# Reshaping a nanobody against shikimate kinase

The surface this nanobody covers on shikimate kinase from Candidatus Pelagibacterales is built mostly from helices, with short loops between them. It combines a hydrophobic patch of methionine, leucine, alanine and isoleucine with an exposed phenylalanine and a scattering of lysines, arginines and glutamates.

Target sequence: MNSNKNLVFLGMMGSGKSSIGAMVSKQLNIPFIDIDNLIEEHAGMTISEIFKVNGEAYFRNLEEKITIKSLKHKKVVVSLGGGSFINDKIRKDILKNHFSFWLDWDDLVLIKRIKGSKKRPLASNSTDLEIKAIINKRKKVYSKANFKINCNKLTKSEIVKTIIKTYGLN

Starting nanobody: ELQLVESGGGLVQAGGSLTVSCAASGFPIETEIMHWSRQAPGKERELVATIQDDGITNYADTVKGRFTISRDNAKNTLYLQMNSLKPEDTAMYYCARISDYYPFFRYWGQGTQVTVSG

Residues are numbered sequentially along each chain, not by an antibody scheme. Of the binder's three complementarity-determining regions (CDRs), CDR1 and CDR2 lie along the target helix bearing Ala133, Lys137 and Lys140, while CDR3 spreads across the rest of the site. All structures and effects on binding described here come from computation rather than measurement. Each round makes its replacements in the best design so far.

## Round 1: Ile33Leu/Phe104Val

Predicted binding is impaired under Ile33Leu/Phe104Val. In the starting binder, Ile33 of CDR1 rests against target Ala133, Ile134 and Lys137, and Phe104 of CDR3 sits in the target's hydrophobic patch among Met13, Leu122, Ala123, Ile131 and Ile134. The variant cannot be placed reliably, so its contacts are unknown. Valine may be too small for the patch, although leucine's different branching could also matter. The starting design stays.

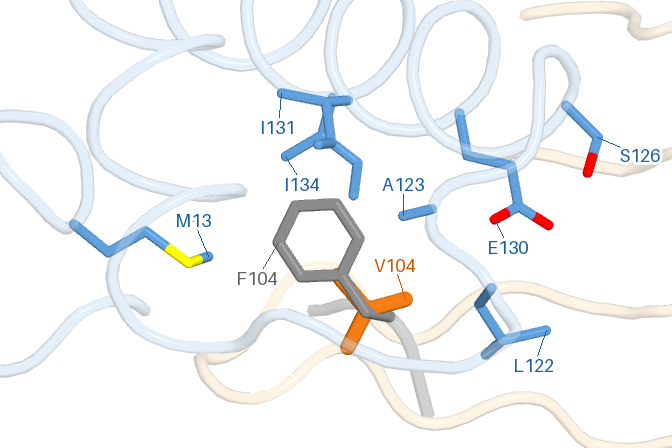
Phe104Val near target Met13, Leu122 and Ile134, with the old side chain gray, the new one orange and target residues blue. These views use one predicted model apiece and draw its polar contacts as dashes; the text follows the consensus of the predictions, so the two can differ.

## Round 2: Ile98Phe/Ser99Arg

With Ile98Phe/Ser99Arg, computed affinity is greatly diminished. Before the change, binder Ile98 touches target Ile134, and its CDR3 neighbor Ser99 hydrogen-bonds to target Glu56. No dependable arrangement emerges afterward. Arginine could in principle pair with glutamate, but both new side chains are larger and may crowd the loop. The pair is discarded.

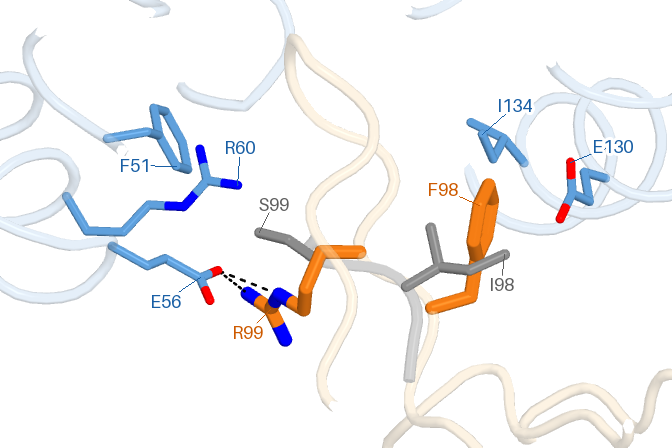
Ile98Phe and Ser99Arg with target Glu56, Arg60 and Ile134.

## Round 3: Tyr101Phe/Phe104Leu

Tyr101Phe/Phe104Leu is predicted to be harmful to binding. The binder's Tyr101, in CDR3, lies against target Glu56, Phe59, Arg60 and Gly83. Phenylalanine removes its hydroxyl from this partly polar setting, while leucine at 104 takes the aromatic ring out of the hydrophobic patch. Either loss could be responsible, as the variant's position is uncertain, and neither replacement is kept.

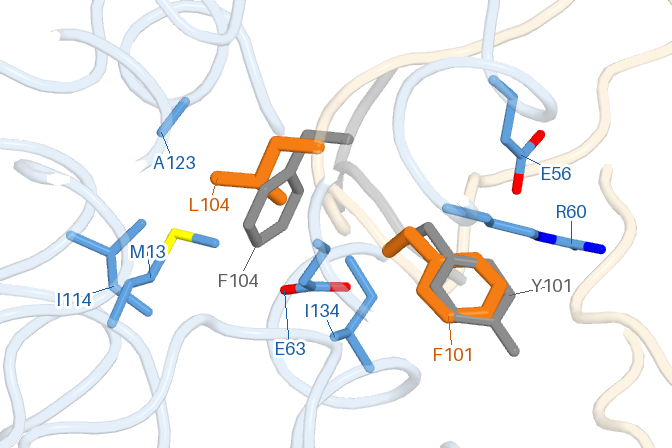
Tyr101Phe and Phe104Leu with target Met13, Glu56, Arg60 and Ile134.

## Round 4: Tyr102Ser/Pro103Asp

According to the model, Tyr102Ser/Pro103Asp likely has little effect on binding. In CDR3, Tyr102 covers target Ile47, Ser48 and Phe51, of which the smaller serine keeps only Phe51. Binder Pro103 touches target Ile134, whereas aspartate hydrogen-bonds to target Ser48 and lies against Arg120 and Leu122. Binder Phe104 also shifts, gaining target Met12 and losing Leu122 and Ser126. Gains and losses may cancel, and the starting design is retained.

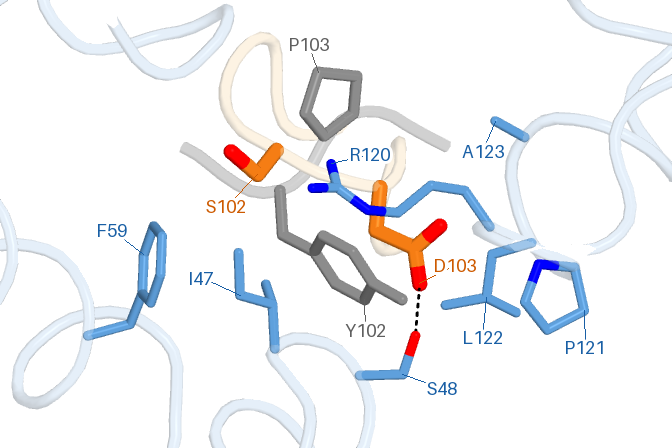
Tyr102Ser and Pro103Asp with target Ile47, Ser48, Arg120 and Leu122.

## Round 5: Tyr59Leu/Phe104Thr/Arg106Ser

Against the best design so far, Tyr59Leu/Phe104Thr/Arg106Ser loses on predicted affinity. Binder Tyr59, in CDR2, only grazes target Leu129, but Arg106 in CDR3 hydrogen-bonds to target Ser126 and forms a salt bridge with Glu130. Serine cannot supply that charge, and threonine at 104 is small and polar for a hydrophobic site. Both explanations remain inferences without a trustworthy structure, and the variant is dropped.

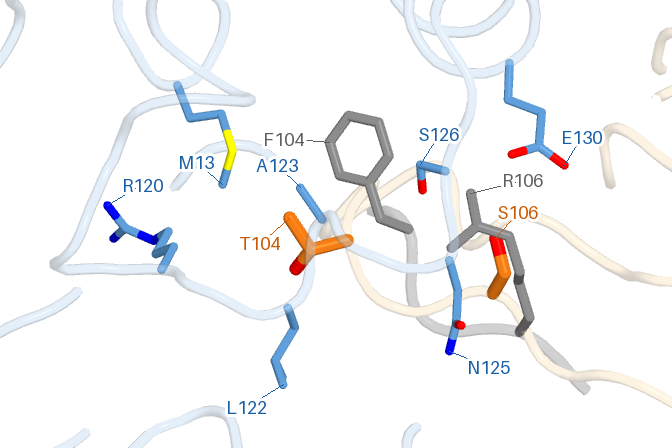
Phe104Thr and Arg106Ser with target Met13, Leu122, Ser126 and Glu130.

## Round 6: Gln52Glu/Phe104Trp

When Gln52Glu/Phe104Trp is modeled, the complex is stabilized. Glutamate at CDR2 position 52 touches target Ala133, as glutamine does. Tryptophan at 104 keeps target Met13, Leu122, Ala123 and Ile134, and exchanges Ser126 and Ile131 for Met12 and Ile114. Binder Asp100 and Tyr101 gain contact with target Ile86, while some contacts lapse, including the hydrogen bond from binder Tyr107 to target Glu56.

The larger ring plausibly fills the patch better, though the added negative charge near the target's lysines may contribute. Both replacements are carried forward.

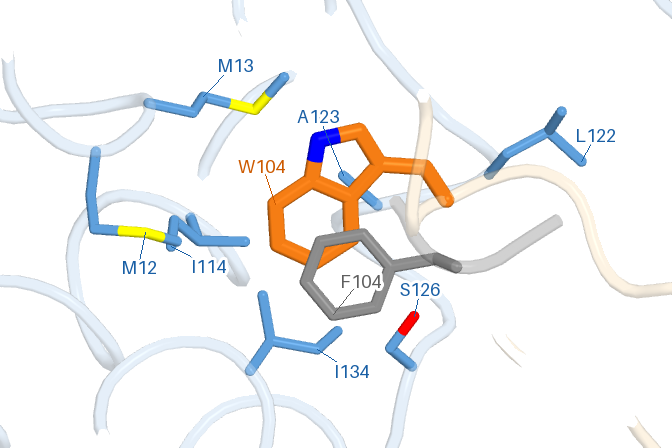
Phe104Trp among target Met12, Met13, Ile114 and Ile134.

## Round 7: Ser99Asp/Pro103Ser/Trp104Phe

Binding is expected to be severely impaired under Ser99Asp/Pro103Ser/Trp104Phe. The variant has no well-defined placement, but aspartate at binder position 99 would put a negative charge beside target Glu56, the serine's hydrogen-bond partner. The binder also gives up the proline lying against target Ile134 and Arg138, and returns to the smaller ring at 104. These effects cannot be separated, and the round 6 design stands.

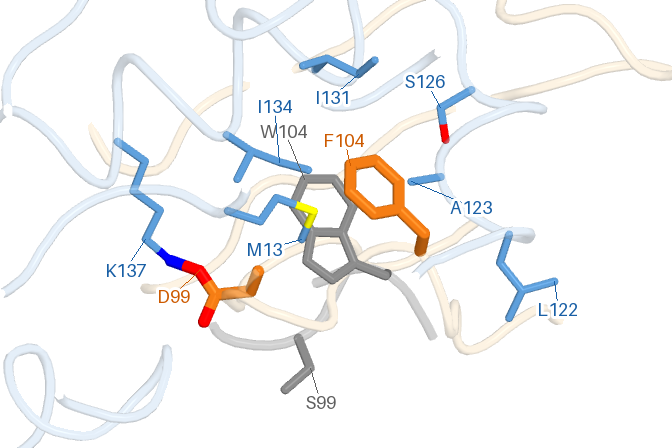
Trp104Phe and Ser99Asp with target Met13, Leu122, Ile134 and Lys137.

## Round 8: Thr31Glu/Ile33Tyr/Glu52Trp

With Thr31Glu/Ile33Tyr/Glu52Trp, predicted affinity falls far below that of the best design so far. All three binder positions face one target helix: Thr31 makes a backbone hydrogen bond to its Lys137, and Ile33 and Glu52 meet its Ala133. Bulky aromatic rings may not fit so close to the helix, although the new contacts cannot be established. The set is rejected.

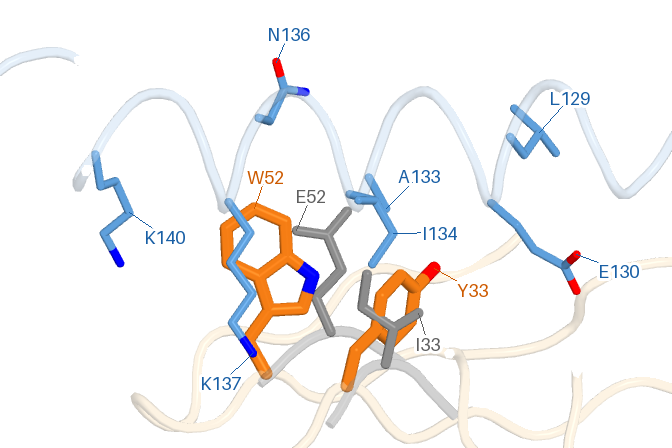
Ile33Tyr and Glu52Trp beside target Ala133, Ile134, Asn136 and Lys137.

## Round 9: Tyr101Arg/Phe105Leu

For modeled binding, Tyr101Arg/Phe105Leu is very harmful. Binder Tyr101 at this stage hydrogen-bonds to target Arg60 and touches Phe59 and Ile86, while Phe105 of CDR3 leans on target Phe51 and Lys52. Arginine at 101 would bring like charges together, a plausible cause, but the variant's geometry is unresolved and the leucine may share responsibility. Neither is adopted.

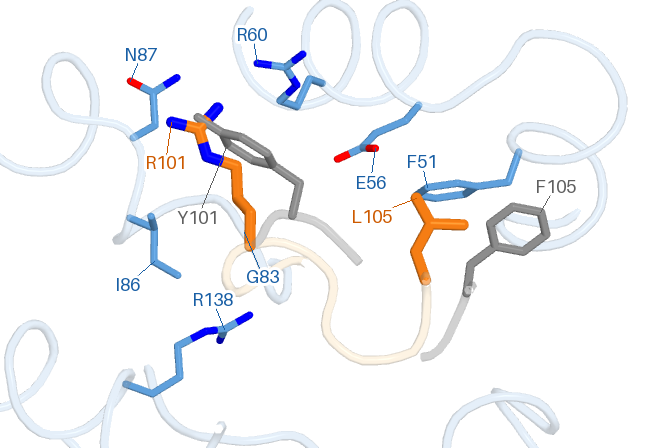
Tyr101Arg and Phe105Leu with target Phe51, Arg60 and Ile86.

## Round 10: Asp54Gln/Asp100Glu

The model suggests that Asp54Gln/Asp100Glu sharply diminishes binding. Binder Asp54, in CDR2, forms a salt bridge with target Lys140. Asp100, in CDR3, forms another with target Lys137, touches Ile86 and makes a backbone hydrogen bond to Arg138. Glutamine removes one charge and the longer glutamate would displace the other. No reliable complex shows which matters more, and both aspartates stay.

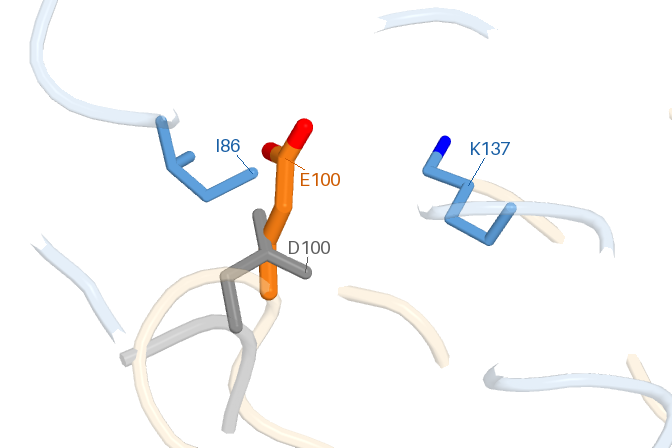
Asp100Glu with target Ile86 and Lys137.

## Round 11: Glu52Arg/Asp100Glu

The Glu52Arg/Asp100Glu variant loses heavily to the best design so far on computed affinity. Again it cannot be positioned with confidence, and it is set aside. Arginine at binder position 52, next to target Ala133, would add positive charge near the target's Lys137 and Lys140. A second large loss involving Asp100Glu suggests that side-chain length matters there, but that replacement is not tested alone.

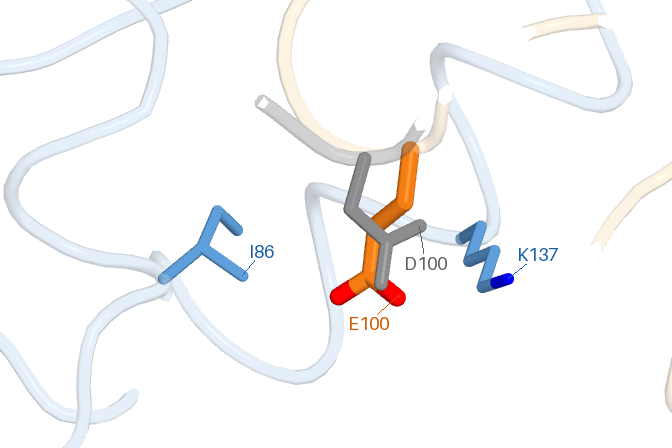
Asp100Glu beside the target's Ile86 and Lys137.

## Round 12: Ile33Phe/Asp53Leu/Phe105Arg

Modeling Ile33Phe/Asp53Leu/Phe105Arg gives a strongly destabilized complex. Leucine cannot reproduce the salt bridge from Asp53 of CDR2 to target Lys140. Phenylalanine at binder position 33 adds bulk against the helix, and arginine at 105 puts a charge where a ring meets target Phe51 and Lys52. Any of these might hurt, and the variant's own placement is too doubtful to decide. None is kept.

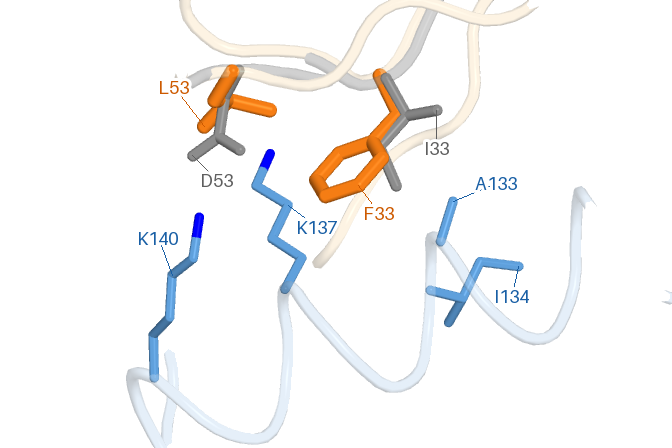
Ile33Phe and Asp53Leu near target Ala133, Lys137 and Lys140, with the variant laid onto the earlier design's pose.

## Round 13: Asn58Gly/Ile98Leu/Pro103Asp

Predicted binding is greatly improved under Asn58Gly/Ile98Leu/Pro103Asp. Where binder Pro103 touches target Ile134 and Arg138, aspartate lies against target Arg120 and Leu122 and hydrogen-bonds to the backbone of Leu122 and Ala123. A carboxylate suits such a site, with backbone amides to bind and an arginine nearby. Binder Leu98 keeps target Ile134 and adds Glu130, while CDR2 position 58 only brushes target Leu129 before and after.

Elsewhere, binder Glu32 gains a salt bridge with target Lys137 and binder Glu52 a hydrogen bond to target Asn136, though a few contacts go, including that of binder Trp104 with target Leu122. Asp103 is an attractive explanation, but it brings no net gain alongside Tyr102Ser in round 4, so credit belongs to the combination. All three replacements are carried forward.

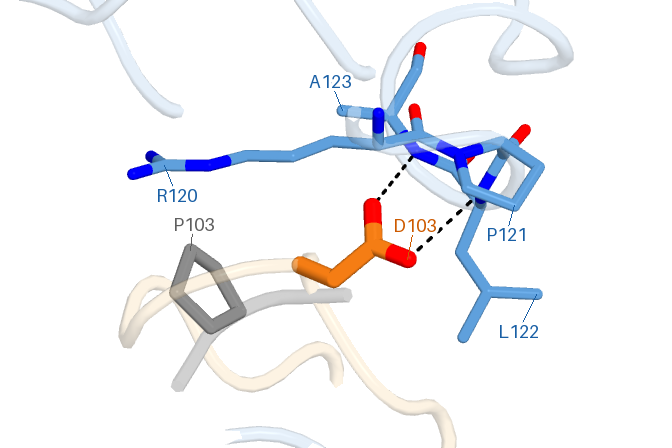
Pro103Asp with target Arg120, Pro121, Leu122 and Ala123, with the old binder laid onto the new pose.

## Round 14: Glu32Met/Phe105Ile

With Glu32Met/Phe105Ile, expected affinity is much diminished. Methionine at CDR1 position 32 loses the salt bridge and only skims target Arg60 and Lys137. Isoleucine at binder position 105 keeps the phenylalanine's current partners, target Phe51 and Leu122. The lost charge pair is therefore the more visible cause, although a poorer fit of isoleucine cannot be excluded. The round 13 design stays.

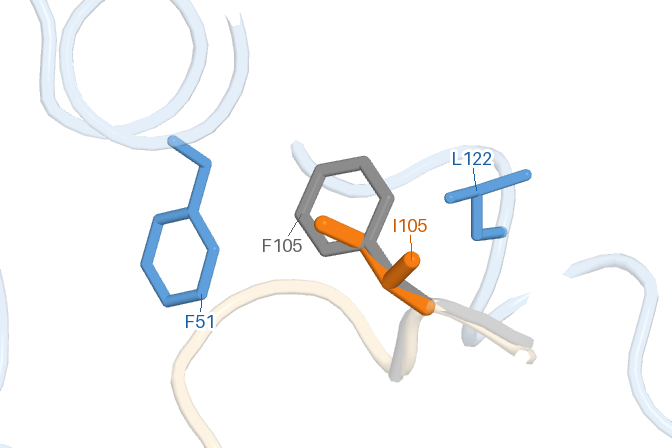
Phe105Ile with target Phe51 and Leu122.

## Round 15: Tyr59Ala/Phe105Val

Tyr59Ala/Phe105Val is predicted to be beneficial for binding. Binder position 59 remains at the fringe of target Leu129, and valine at 105 keeps target Leu122 but leaves Phe51. Binder Tyr101 also loses touch with target Phe51. The contacts do not explain the gain. Both replacements enter the best design so far.

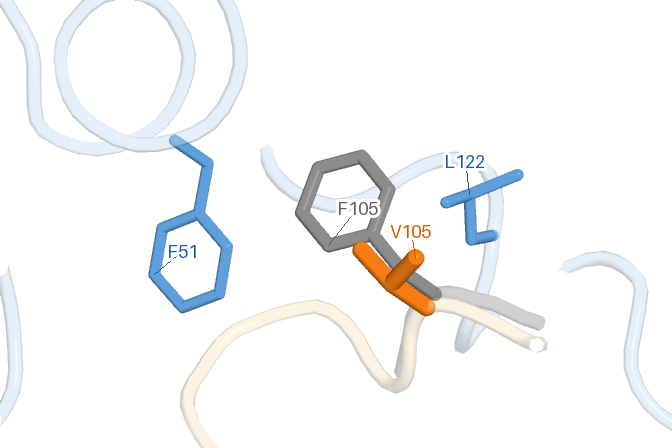
Phe105Val with target Phe51 and Leu122.

## Round 16: Asp54Ser/Tyr102Lys

By the model's account, Asp54Ser/Tyr102Lys likely weakens binding. Serine at binder position 54 forfeits the salt bridge with target Lys140. Binder Tyr102 rests on target Ile47, Phe51 and Arg120, with a backbone hydrogen bond to the last. Lysine finds a salt bridge with target Asp36 but brings its positive charge close to Arg120, and binder Asp103 loses its hold on target Arg120 and Leu122. The new ion pair apparently fails to repay these losses, and the variant is discarded.

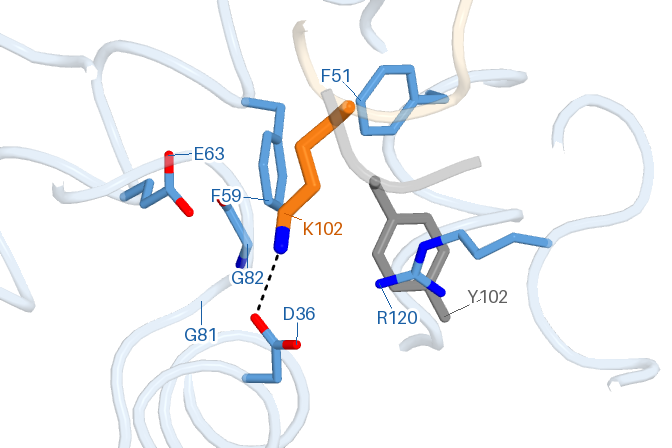
Tyr102Lys with target Asp36, Phe51, Phe59 and Arg120.

## Round 17: Glu52Phe/Asp54Gln

Against the best design so far, Glu52Phe/Asp54Gln loses on modeled affinity. Phenylalanine at binder position 52 spreads over target Ala133, Asn136, Lys137 and Lys140 but gives up the hydrogen bond to Asn136. Binder Gln54 has no steady partner in place of the salt bridge, and binder Asp53 no longer rests on target Lys137. Broader contact seems a poor exchange for complementary charge here, and neither replacement is kept.

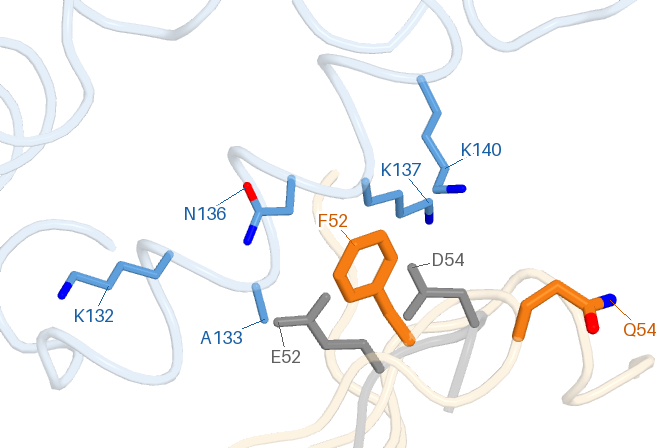
Glu52Phe and Asp54Gln along target Ala133, Asn136, Lys137 and Lys140.

## Round 18: Trp104Phe/Arg106Lys

When Trp104Phe/Arg106Lys is modeled, the complex is greatly destabilized. Phenylalanine at binder position 104 stays in the hydrophobic patch but loses target Met12 and Ser126. Lysine at 106 preserves the salt bridge with target Glu130, yet lacks arginine's hydrogen bonds to target Ser126 and the Leu122 backbone. Binder Tyr102 also loses its backbone hydrogen bond to target Arg120, and binder Val105 parts from target Leu122. Together, two conservative replacements appear to loosen the grip on this stretch of the target, and both are rejected.

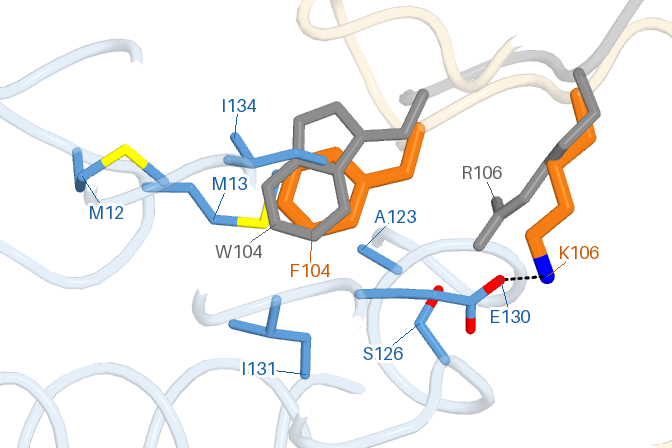
Trp104Phe and Arg106Lys with target Met12, Met13, Ser126 and Glu130.

## The resulting design

The best design overall is that of round 15, which carries Gln52Glu/Asn58Gly/Tyr59Ala/Ile98Leu/Pro103Asp/Phe104Trp/Phe105Val. Its predicted binding is far better than that of the starting nanobody, and its interface is modeled with confidence.

Final sequence: ELQLVESGGGLVQAGGSLTVSCAASGFPIETEIMHWSRQAPGKERELVATIEDDGITGAADTVKGRFTISRDNAKNTLYLQMNSLKPEDTAMYYCARLSDYYDWVRYWGQGTQVTVSG

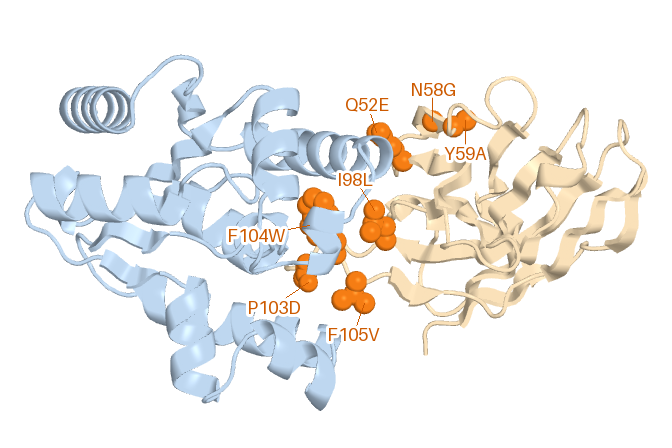
The whole final complex, with the target pale blue, the binder pale orange and the side chains that differ from the start as orange spheres.

## What this target wants from a binder

The predictions favor a CDR3 that sets a large aromatic residue, Trp104, into the target patch around Met12, Met13, Ile114 and Ile134. Beside it, they favor Asp103 bonding to the backbone of target Leu122 and Ala123, and Arg106 combining hydrogen bonds with a salt bridge to target Glu130. Binder Tyr101 and Tyr102 cover target Arg60 and Phe51, respectively, while Leu98 supplies an aliphatic contact and the small Ser99 bonds to target Glu56. Valine suffices at binder position 105, and the peripheral positions 58 and 59 accept very small residues.

Along the target helix bearing Lys137, Arg138 and Lys140, the predictions favor acidic partners. Binder Glu32, Asp53, Asp54 and Asp100 form salt bridges there, Glu52 adds a hydrogen bond, and the compact Ile33 lies against the helix.

The disfavored variants remove those acids, lengthen binder Asp100, shrink position 104, replace Arg106, add bulky side chains at 33, 52, 98 or 99, or bring positive charge near target Arg60 or Arg120. Because every round changes several residues at once, these preferences are inferred from combinations, and each remains a prediction until binding is measured.